Researcher: The target is a Suppressor of fused-like domain-containing protein from Actinomycetes.

Target sequence: MEVVHYDLGPQRRETVPDLRVLVVGPGPRGDSWAYVTAGCWAAMETDGRGLEFVMTAQVSDQRFIDLMAMIAYYHCGGHRLDLEHSMPIGEPWVPGSTCDHLLISLPYLHGPDLEHCPLPEGHARILWALPVTTAEIEFRRSHGHEALEQLFDTAGIIPTDPFRASVV

Starting minibinder: SLERVVAIMAHAAEILLPRPGRYTFRFEFDDDDDDDDDDLKTYYLVVTIHPDGSVDTRLYVETPDGELVLVMR

Here is the predicted structure of the unmutated complex.
């Protein structure tokens, strides 16, 4: 368990000045590691609604911390990531995986208790960065987000499995 | 700000932590909004989950002498 201060360098530090990544090992909700941003909220505040992000992986690795920083910079640097939006990674999220995009989803692995974060003055919403394939993103574009989620449910995907099969 | 970052981390930790116990998160933070350089301080966020499910969260700052001083409850 740890908190990581991610220094994005001089150019990027102004975009997400306080970024921390909380890393928590396996808990009562699963056998996975969770990575949660803290600091995205302040940069993209709208009507007391800020966004933070969670990623879930099978192991503790610096790669996932680096991915969380990439999400924070992408989101706060002008590419707002809300539900159903996606971000290309440019490579597999794990070596050998076919998942090379992140799809912003409800954090159903952890539930609404994680999602809704009260703050002293406002509210943050913690959304899930779900690894997906390019084909799955293209399917979502053609058929809608709910159609893709139905395929995930039907296939019973294990989202943390880096070698899961694409559902399309 | 420190208060917002701590609030988010405490919230996530409370939900994600595996079982009753005392969990300590060490981090550095510059809590001065002014131009004071070199003022990174070391903080300890201590989350205690009791067997009955109640949660106690405290934030400490480490002094230059290595002592821990309570900052928030």
């Amino acid at each position: 368990m740890e908190v990581v201060h991610y220094d994005l360098g001089p150019q990027r530090r102004e975009t997400v000045p306080d970024l921390r990544v909380l890393v928590v090992g396996p808990g009562p909700r699963g056998d996975s590691w969770a990575y949660v941003t803290a600091g995205c909220w302040a940069a993209m505040e709208t009507d007391g609604r800020g966004l933070e992000f969670v990623m879930t992986a099978q192991v503790s690795d610096q790669r996932f911390i680096d991915l969380m920083a990439m999400i924070a910079y992408y989101h706060c640097g002008g590419h707002r990531l809300d539900l159903e939006h996606s971000m290309p990674i440019g490579e597999p999220w794990v070596p050998g995986s076919t998942c090379d995009h992140l799809l912003i989803s409800l954090p159903y692995l952890h539930g609404p208790d994680l999602e809704h974060c009260p703050l002293p003055e406002g509210h943050a919403r913690i959304l899930w960065a779900l690894p997906v394939t390019t084909a799955e993103i293209e399917f979502r574009r053609s058929h809608g987000h709910e159609a893709l989620e139905q395929l995930f449910d039907t296939a019973g995907i294990i989202p943390t499995d880096p070698f899961r099969a694409s559902v399309v | 700000s420190l208060e917002r970052v701590v609030a988010i981390m405490a919230h996530a930790a409370e939900i994600l932590l595996p079982r009753p116990g005392r969990y300590t998160f060490r981090f550095e933070f510059d809590d001065d909004d002014d131009d004071d350089d070199d003022d990174l301080k070391t903080y300890y966020l201590v989350v205690t989950i009791h067997p009955d499910g109640s949660v106690d969260t405290r934030l400490y700052v480490e002094t230059p002498d290595g002592e821990l001083v309570l900052v928030m409850r």

Modeller: All structures and binding outcomes here are computed predictions, not measurements.

Researcher: Binder Phe29 rests against target Asp18 and Arg20. What does F29H do?

Modeller: It is predicted to weaken binding. His29 hydrogen-bonds to target Arg20 but leaves Asp18, so a polar bond may be a poor exchange for the phenyl ring's packing.

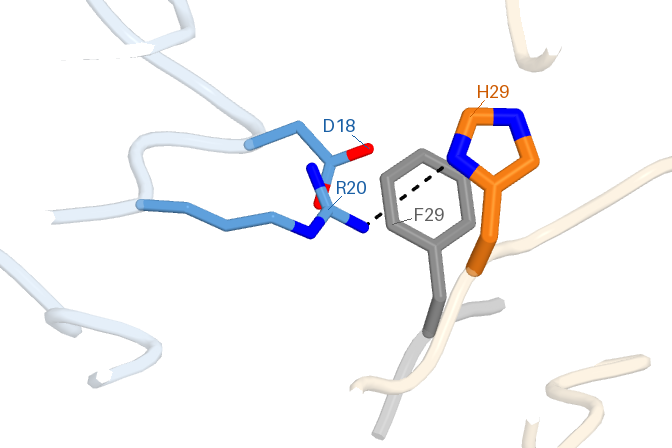
F29H, with the old side chain gray, the new one orange, and target Asp18 and Arg20 blue. Dashes in these pictures mark polar contacts in a single prediction; only those that persist from model to model count as bonds in the text.

Researcher: In the binder's helix, Ala13 just grazes target Leu22. What about A13E?

Modeller: The predicted effect is negative. Glu13 presses against that leucine, and binder Val5 loses target Ala38. A charge beside a hydrophobic side chain is probably costly.

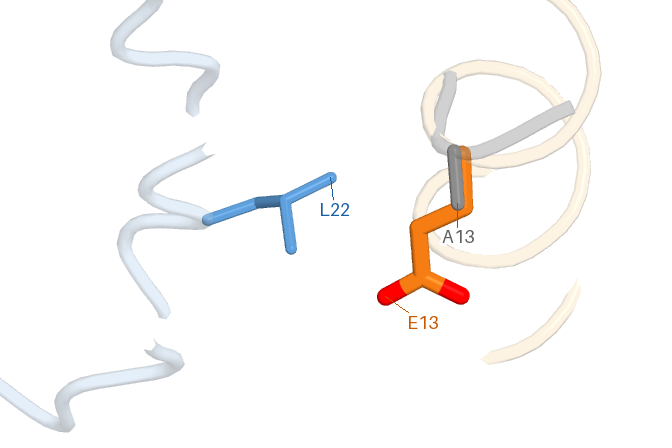
A13E beside target Leu22.

Researcher: And L16F/R26Y/E28W? Binder Leu16 sits among target Val24, Ala34, His110 and Leu114. On the binder's first strand, Arg26 brushes target Val3, and Glu28 makes a backbone hydrogen bond with target Arg20.

Modeller: This variant is predicted to bind much more weakly. Phe16 adds target Val36, Tyr26 has no stable partner, and Trp28 keeps the bond. Binder Ser1 and Val5 lose target Asp18 and Ala38, respectively. The larger ring at 16 might displace the helix, but its effect isn't isolated.

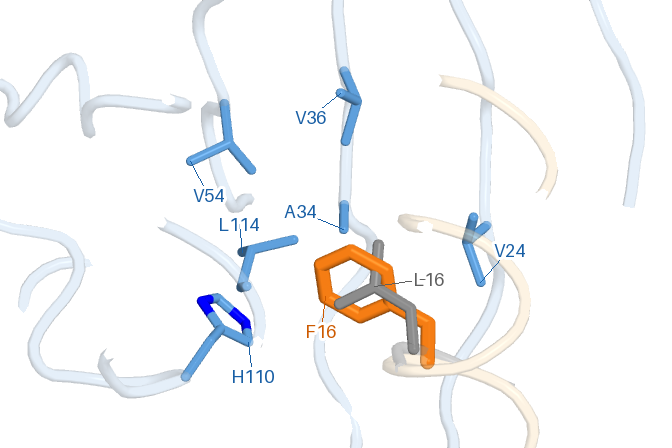
L16F among target Val24, Ala34, Val36, His110 and Leu114.

Researcher: A7Q/H11M/L16G/F29M also replaces binder Leu16 and Phe29. Ala7 skims target Cys117, Leu119 and Pro120, while His11 touches Cys117 and hydrogen-bonds to the target backbone at Asp113, Leu114 and His116. How does it fare?

Modeller: It is far less likely to bind, by the model, and has no reliable placement on the target. Losing the histidine's bonds and the leucine's bulk could remove anchors, and glycine tends to destabilize helices, but the causes can't be separated.

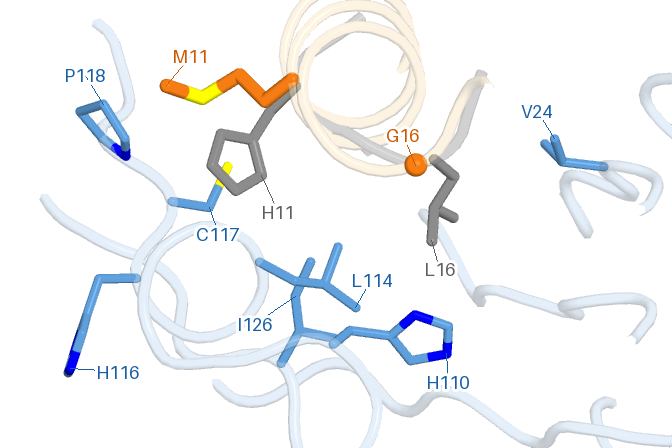
H11M and L16G overlaid on the current lead's pose, near target Val24, Leu114, His116 and Cys117.

Researcher: What about I15V/L17I/P18D/S54R? Binder Ile15 contacts target Asp113 and Leu114, Leu17 grazes target Met1, Val24 and Pro28, Pro18 meets target Gly27, and Ser54 has no lasting contact.

Modeller: The predicted effect is strongly negative. The binder's position becomes uncertain, so there are no contacts to show which substitution is responsible.

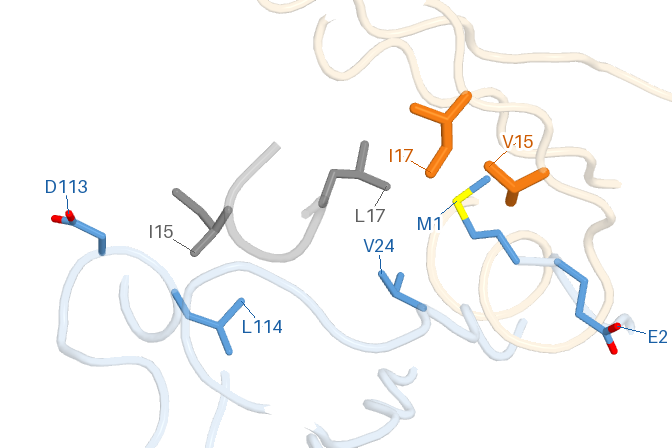
I15V and L17I overlaid on the current lead's pose, near target Met1, Val24, Asp113 and Leu114.

Researcher: What if that lightly engaged binder Leu17 changes alone, as L17P?

Modeller: Predicted binding is about the same, and the starting design remains the current lead. Pro17 meets target Pro28 and Arg29. Elsewhere, the binder gains contacts with target Leu119 and Met1 but loses others with Asp18, Ala38 and Val36, which may balance out.

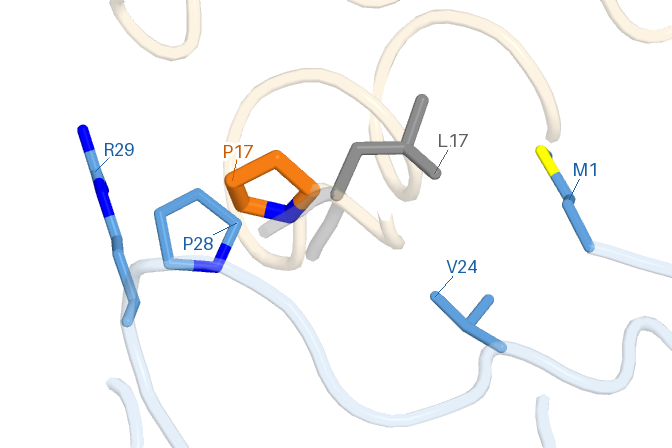
L17P with target Met1, Val24, Pro28 and Arg29.

Researcher: Binder Arg19, in the loop after the helix, has no consistent target partner. What does R19E do?

Modeller: It is predicted to strengthen binding, and this variant becomes the current lead. Glu19 settles against target Pro28. That added contact may help, as might reversing the charge near target Arg29, although no salt bridge appears.

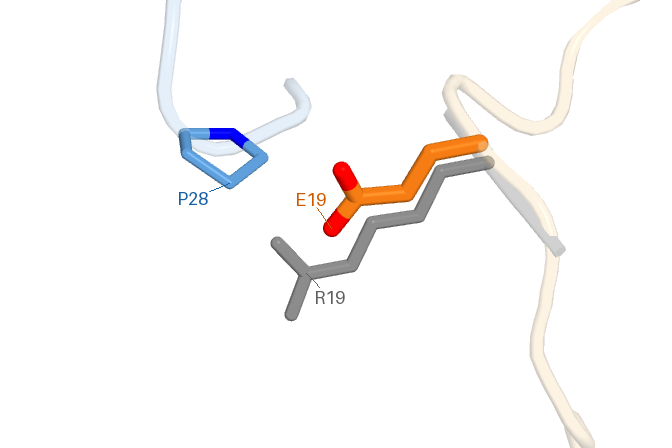
R19E beside target Pro28.

Researcher: And L16M/F29Q/D30W? Binder Leu16 occupies its largely hydrophobic pocket, Phe29 lies against target Asp18 and Arg20, and Asp30 only brushes that arginine.

Modeller: The combination is predicted to be very harmful. Met16 adds target Val36, Gln29 hydrogen-bonds to target Asp18 and Arg20, and Trp30 finds no stable contact. Binder Ser1 loses target Asp18, and binder Tyr23 loses target Met1. As with His29, new polar bonds bring no evident benefit, though any of these substitutions could contribute.

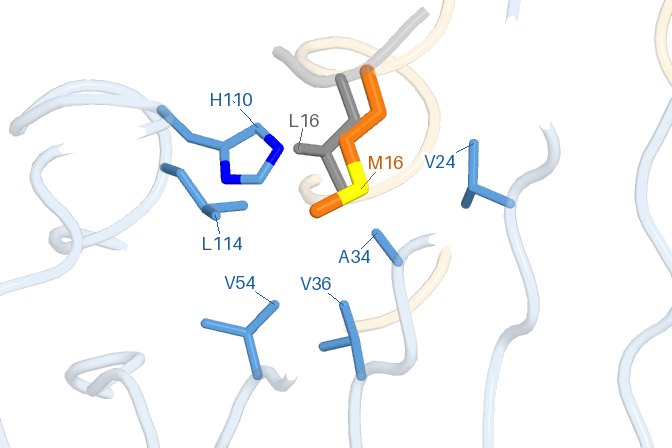
L16M among target Val24, Ala34, Val36, His110 and Leu114.

Researcher: How about R4P/A7R/I15V/P18G? In the current lead, Arg4 touches target Trp41, Ala7 skims the region around target Pro120, Ile15 meets target Asp113 and Leu114, and Pro18 meets target Pro26 and Gly27.

Modeller: This variant is predicted to bind more tightly, and all four substitutions carry forward. Pro4 and Val15 keep those partners, Arg7 reaches target Pro120, and Gly18 forms a backbone hydrogen bond with target Arg29. Glycine's flexibility may let the loop fit better, but no substitution earns sole credit.

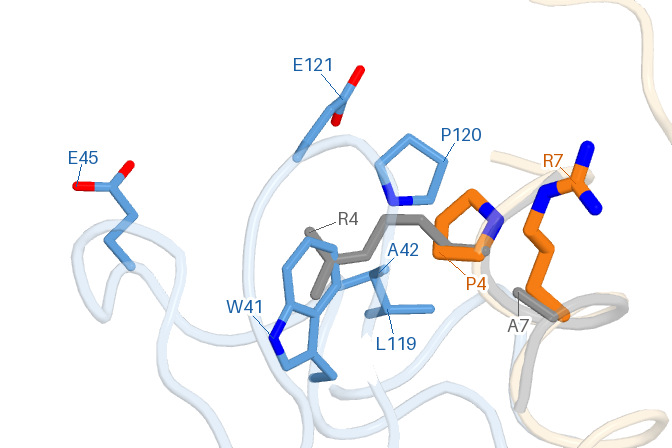
R4P and A7R near target Trp41, Glu45, Leu119 and Pro120.

Researcher: What about A12E/V15M/L17Y? Binder Ala12 faces target Val36, Val15 contacts target Asp113 and Leu114, and Leu17 now touches target Val24.

Modeller: Binding is predicted to weaken. Glu12 adds target Ile126, Met15 adds a backbone hydrogen bond with target Arg29, and Tyr17 keeps its partner, but binder His11 loses its bond to target His116. Burying glutamate among hydrophobic residues is one plausible cost.

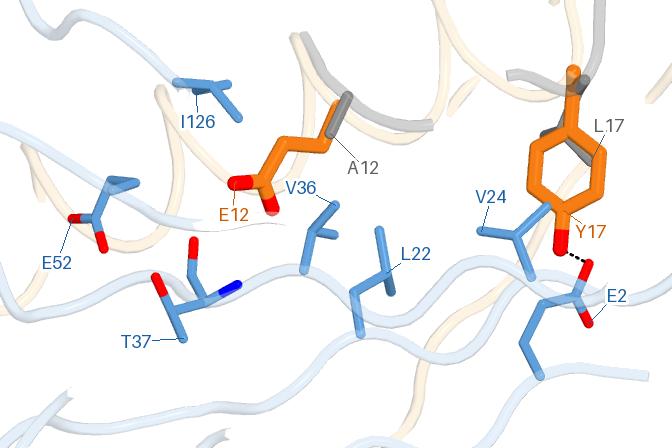
A12E and L17Y near target Val24, Val36 and Ile126.

Researcher: And V15L/E19L/F27W? Binder Val15 has those same partners, Glu19 rests on target Pro28, and Phe27 lightly touches target Arg20.

Modeller: By the model, it is much less likely to bind. Leu15 and Leu19 retain the contacts, and Trp27 lies against target Val3 and Arg20. However, binder Ser1, His11 and Glu28 lose hydrogen bonds to target Asp18, His116 and Arg20, respectively. Extra bulk may shift the binder out of position.

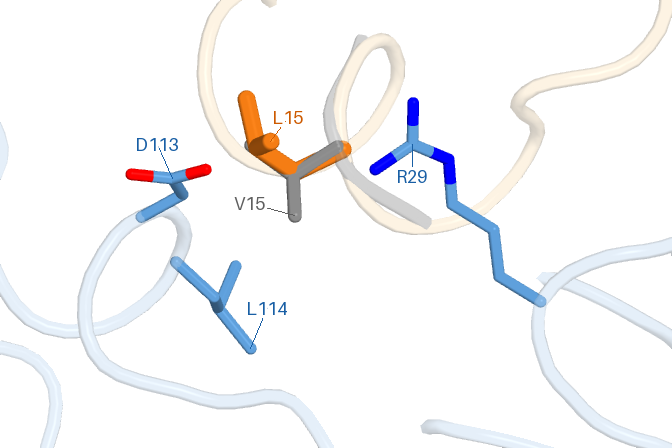
V15L with target Arg29, Asp113 and Leu114.

Researcher: L17I/D38G/D39V changes binder Leu17, against target Val24, and two loop aspartates without lasting target contacts. What happens?

Modeller: The predicted effect is positive, making this the current lead. Ile17 switches to target Met1, while Gly38 and Val39 stay unengaged. Binder Arg7 moves from target Pro120 to Leu119, and binder His11 loses its bond to target His116. These contacts don't clearly explain the gain; less repulsion within the binder's acidic loop might.

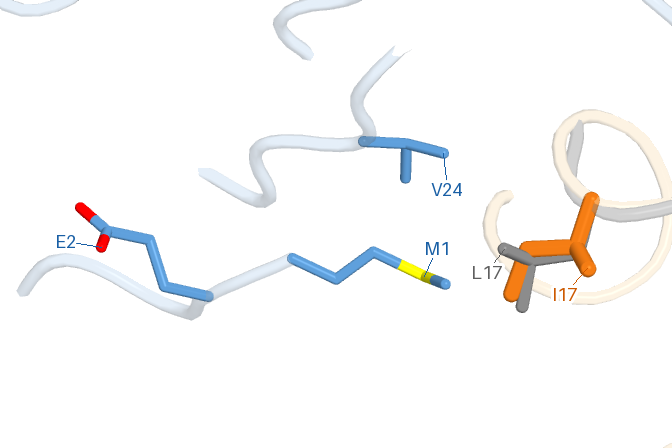
L17I with target Met1, Glu2 and Val24.

Researcher: With binder Arg7 now against target Leu119, what does R7V do?

Modeller: It is predicted to be harmless, with no clear gain, so Arg7 stays. Valine touches the same leucine, suggesting that this contact needs no charge.

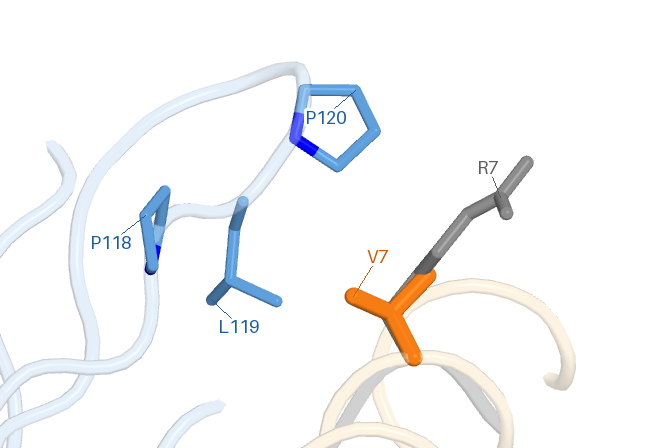
R7V beside target Pro118, Leu119 and Pro120.

Researcher: Binder Phe25 covers target Met1, Glu2, Val3 and Leu22. What about F25L?

Modeller: Predicted binding hardly changes, and Phe25 is retained. Leucine reaches the same residues, so hydrophobic bulk seems sufficient without an aromatic ring.

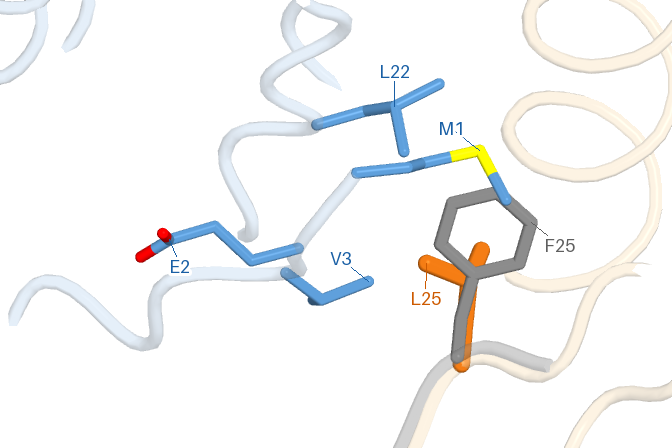
F25L against target Met1, Glu2, Val3 and Leu22.

Researcher: Binder Gly18 has that backbone bond with target Arg29. How does G18D fare?

Modeller: The predicted effect is neutral, so Gly18 remains. Asp18 loses the bond and only grazes target Gly27 and Pro28, suggesting that neither the bond nor glycine's flexibility is essential.

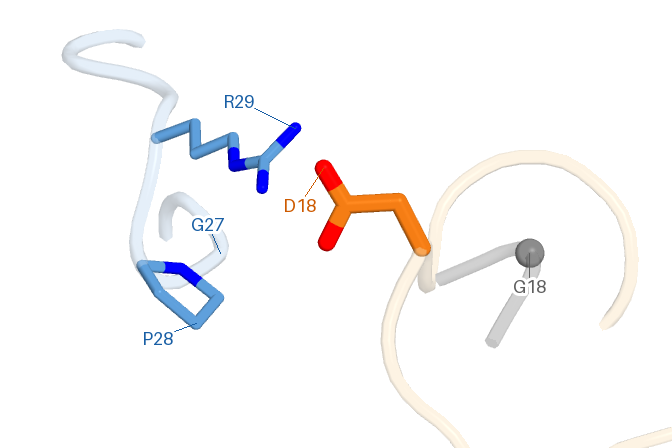
G18D near target Gly27, Pro28 and Arg29.

Researcher: Which design is best overall?

Modeller: The one carrying R4P/A7R/I15V/L17I/P18G/R19E/D38G/D39V. It is predicted to bind much more tightly than the start, with a confidently modelled interface.

Final sequence: SLEPVVRIMAHAAEVLIGEPGRYTFRFEFDDDDDDDDGVLKTYYLVVTIHPDGSVDTRLYVETPDGELVLVMR

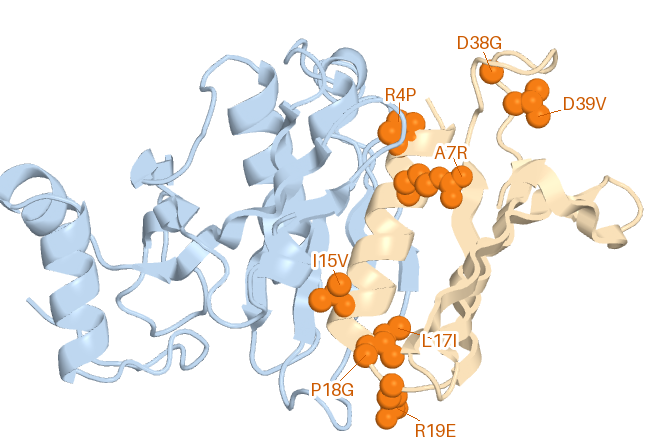
The final complex, with the target pale blue, the binder pale orange and substituted side chains as orange spheres.

Researcher: What does this target want from a binder?

Modeller: The predictions favor a helix with a hydrophobic face: binder Val5, Ile8, Met9, a small Ala12, and Leu16 in the pocket formed by target Val24, Ala34, His110 and Leu114. Binder His11 adds hydrogen bonds to the target backbone. Alongside, a strand supplies phenylalanine or leucine at 25, a backbone bond at 28, and phenylalanine at 27 and 29. In the connecting loop, glutamate is favored over arginine at 19.

Binder positions 7, 17 and 18 tolerate some variety. The predictions disfavor glutamate at 13 and histidine at 29. Less certainly, since these changes come only in combinations, they also disfavor replacing His11 or Leu16, charging position 12, or enlarging Phe27.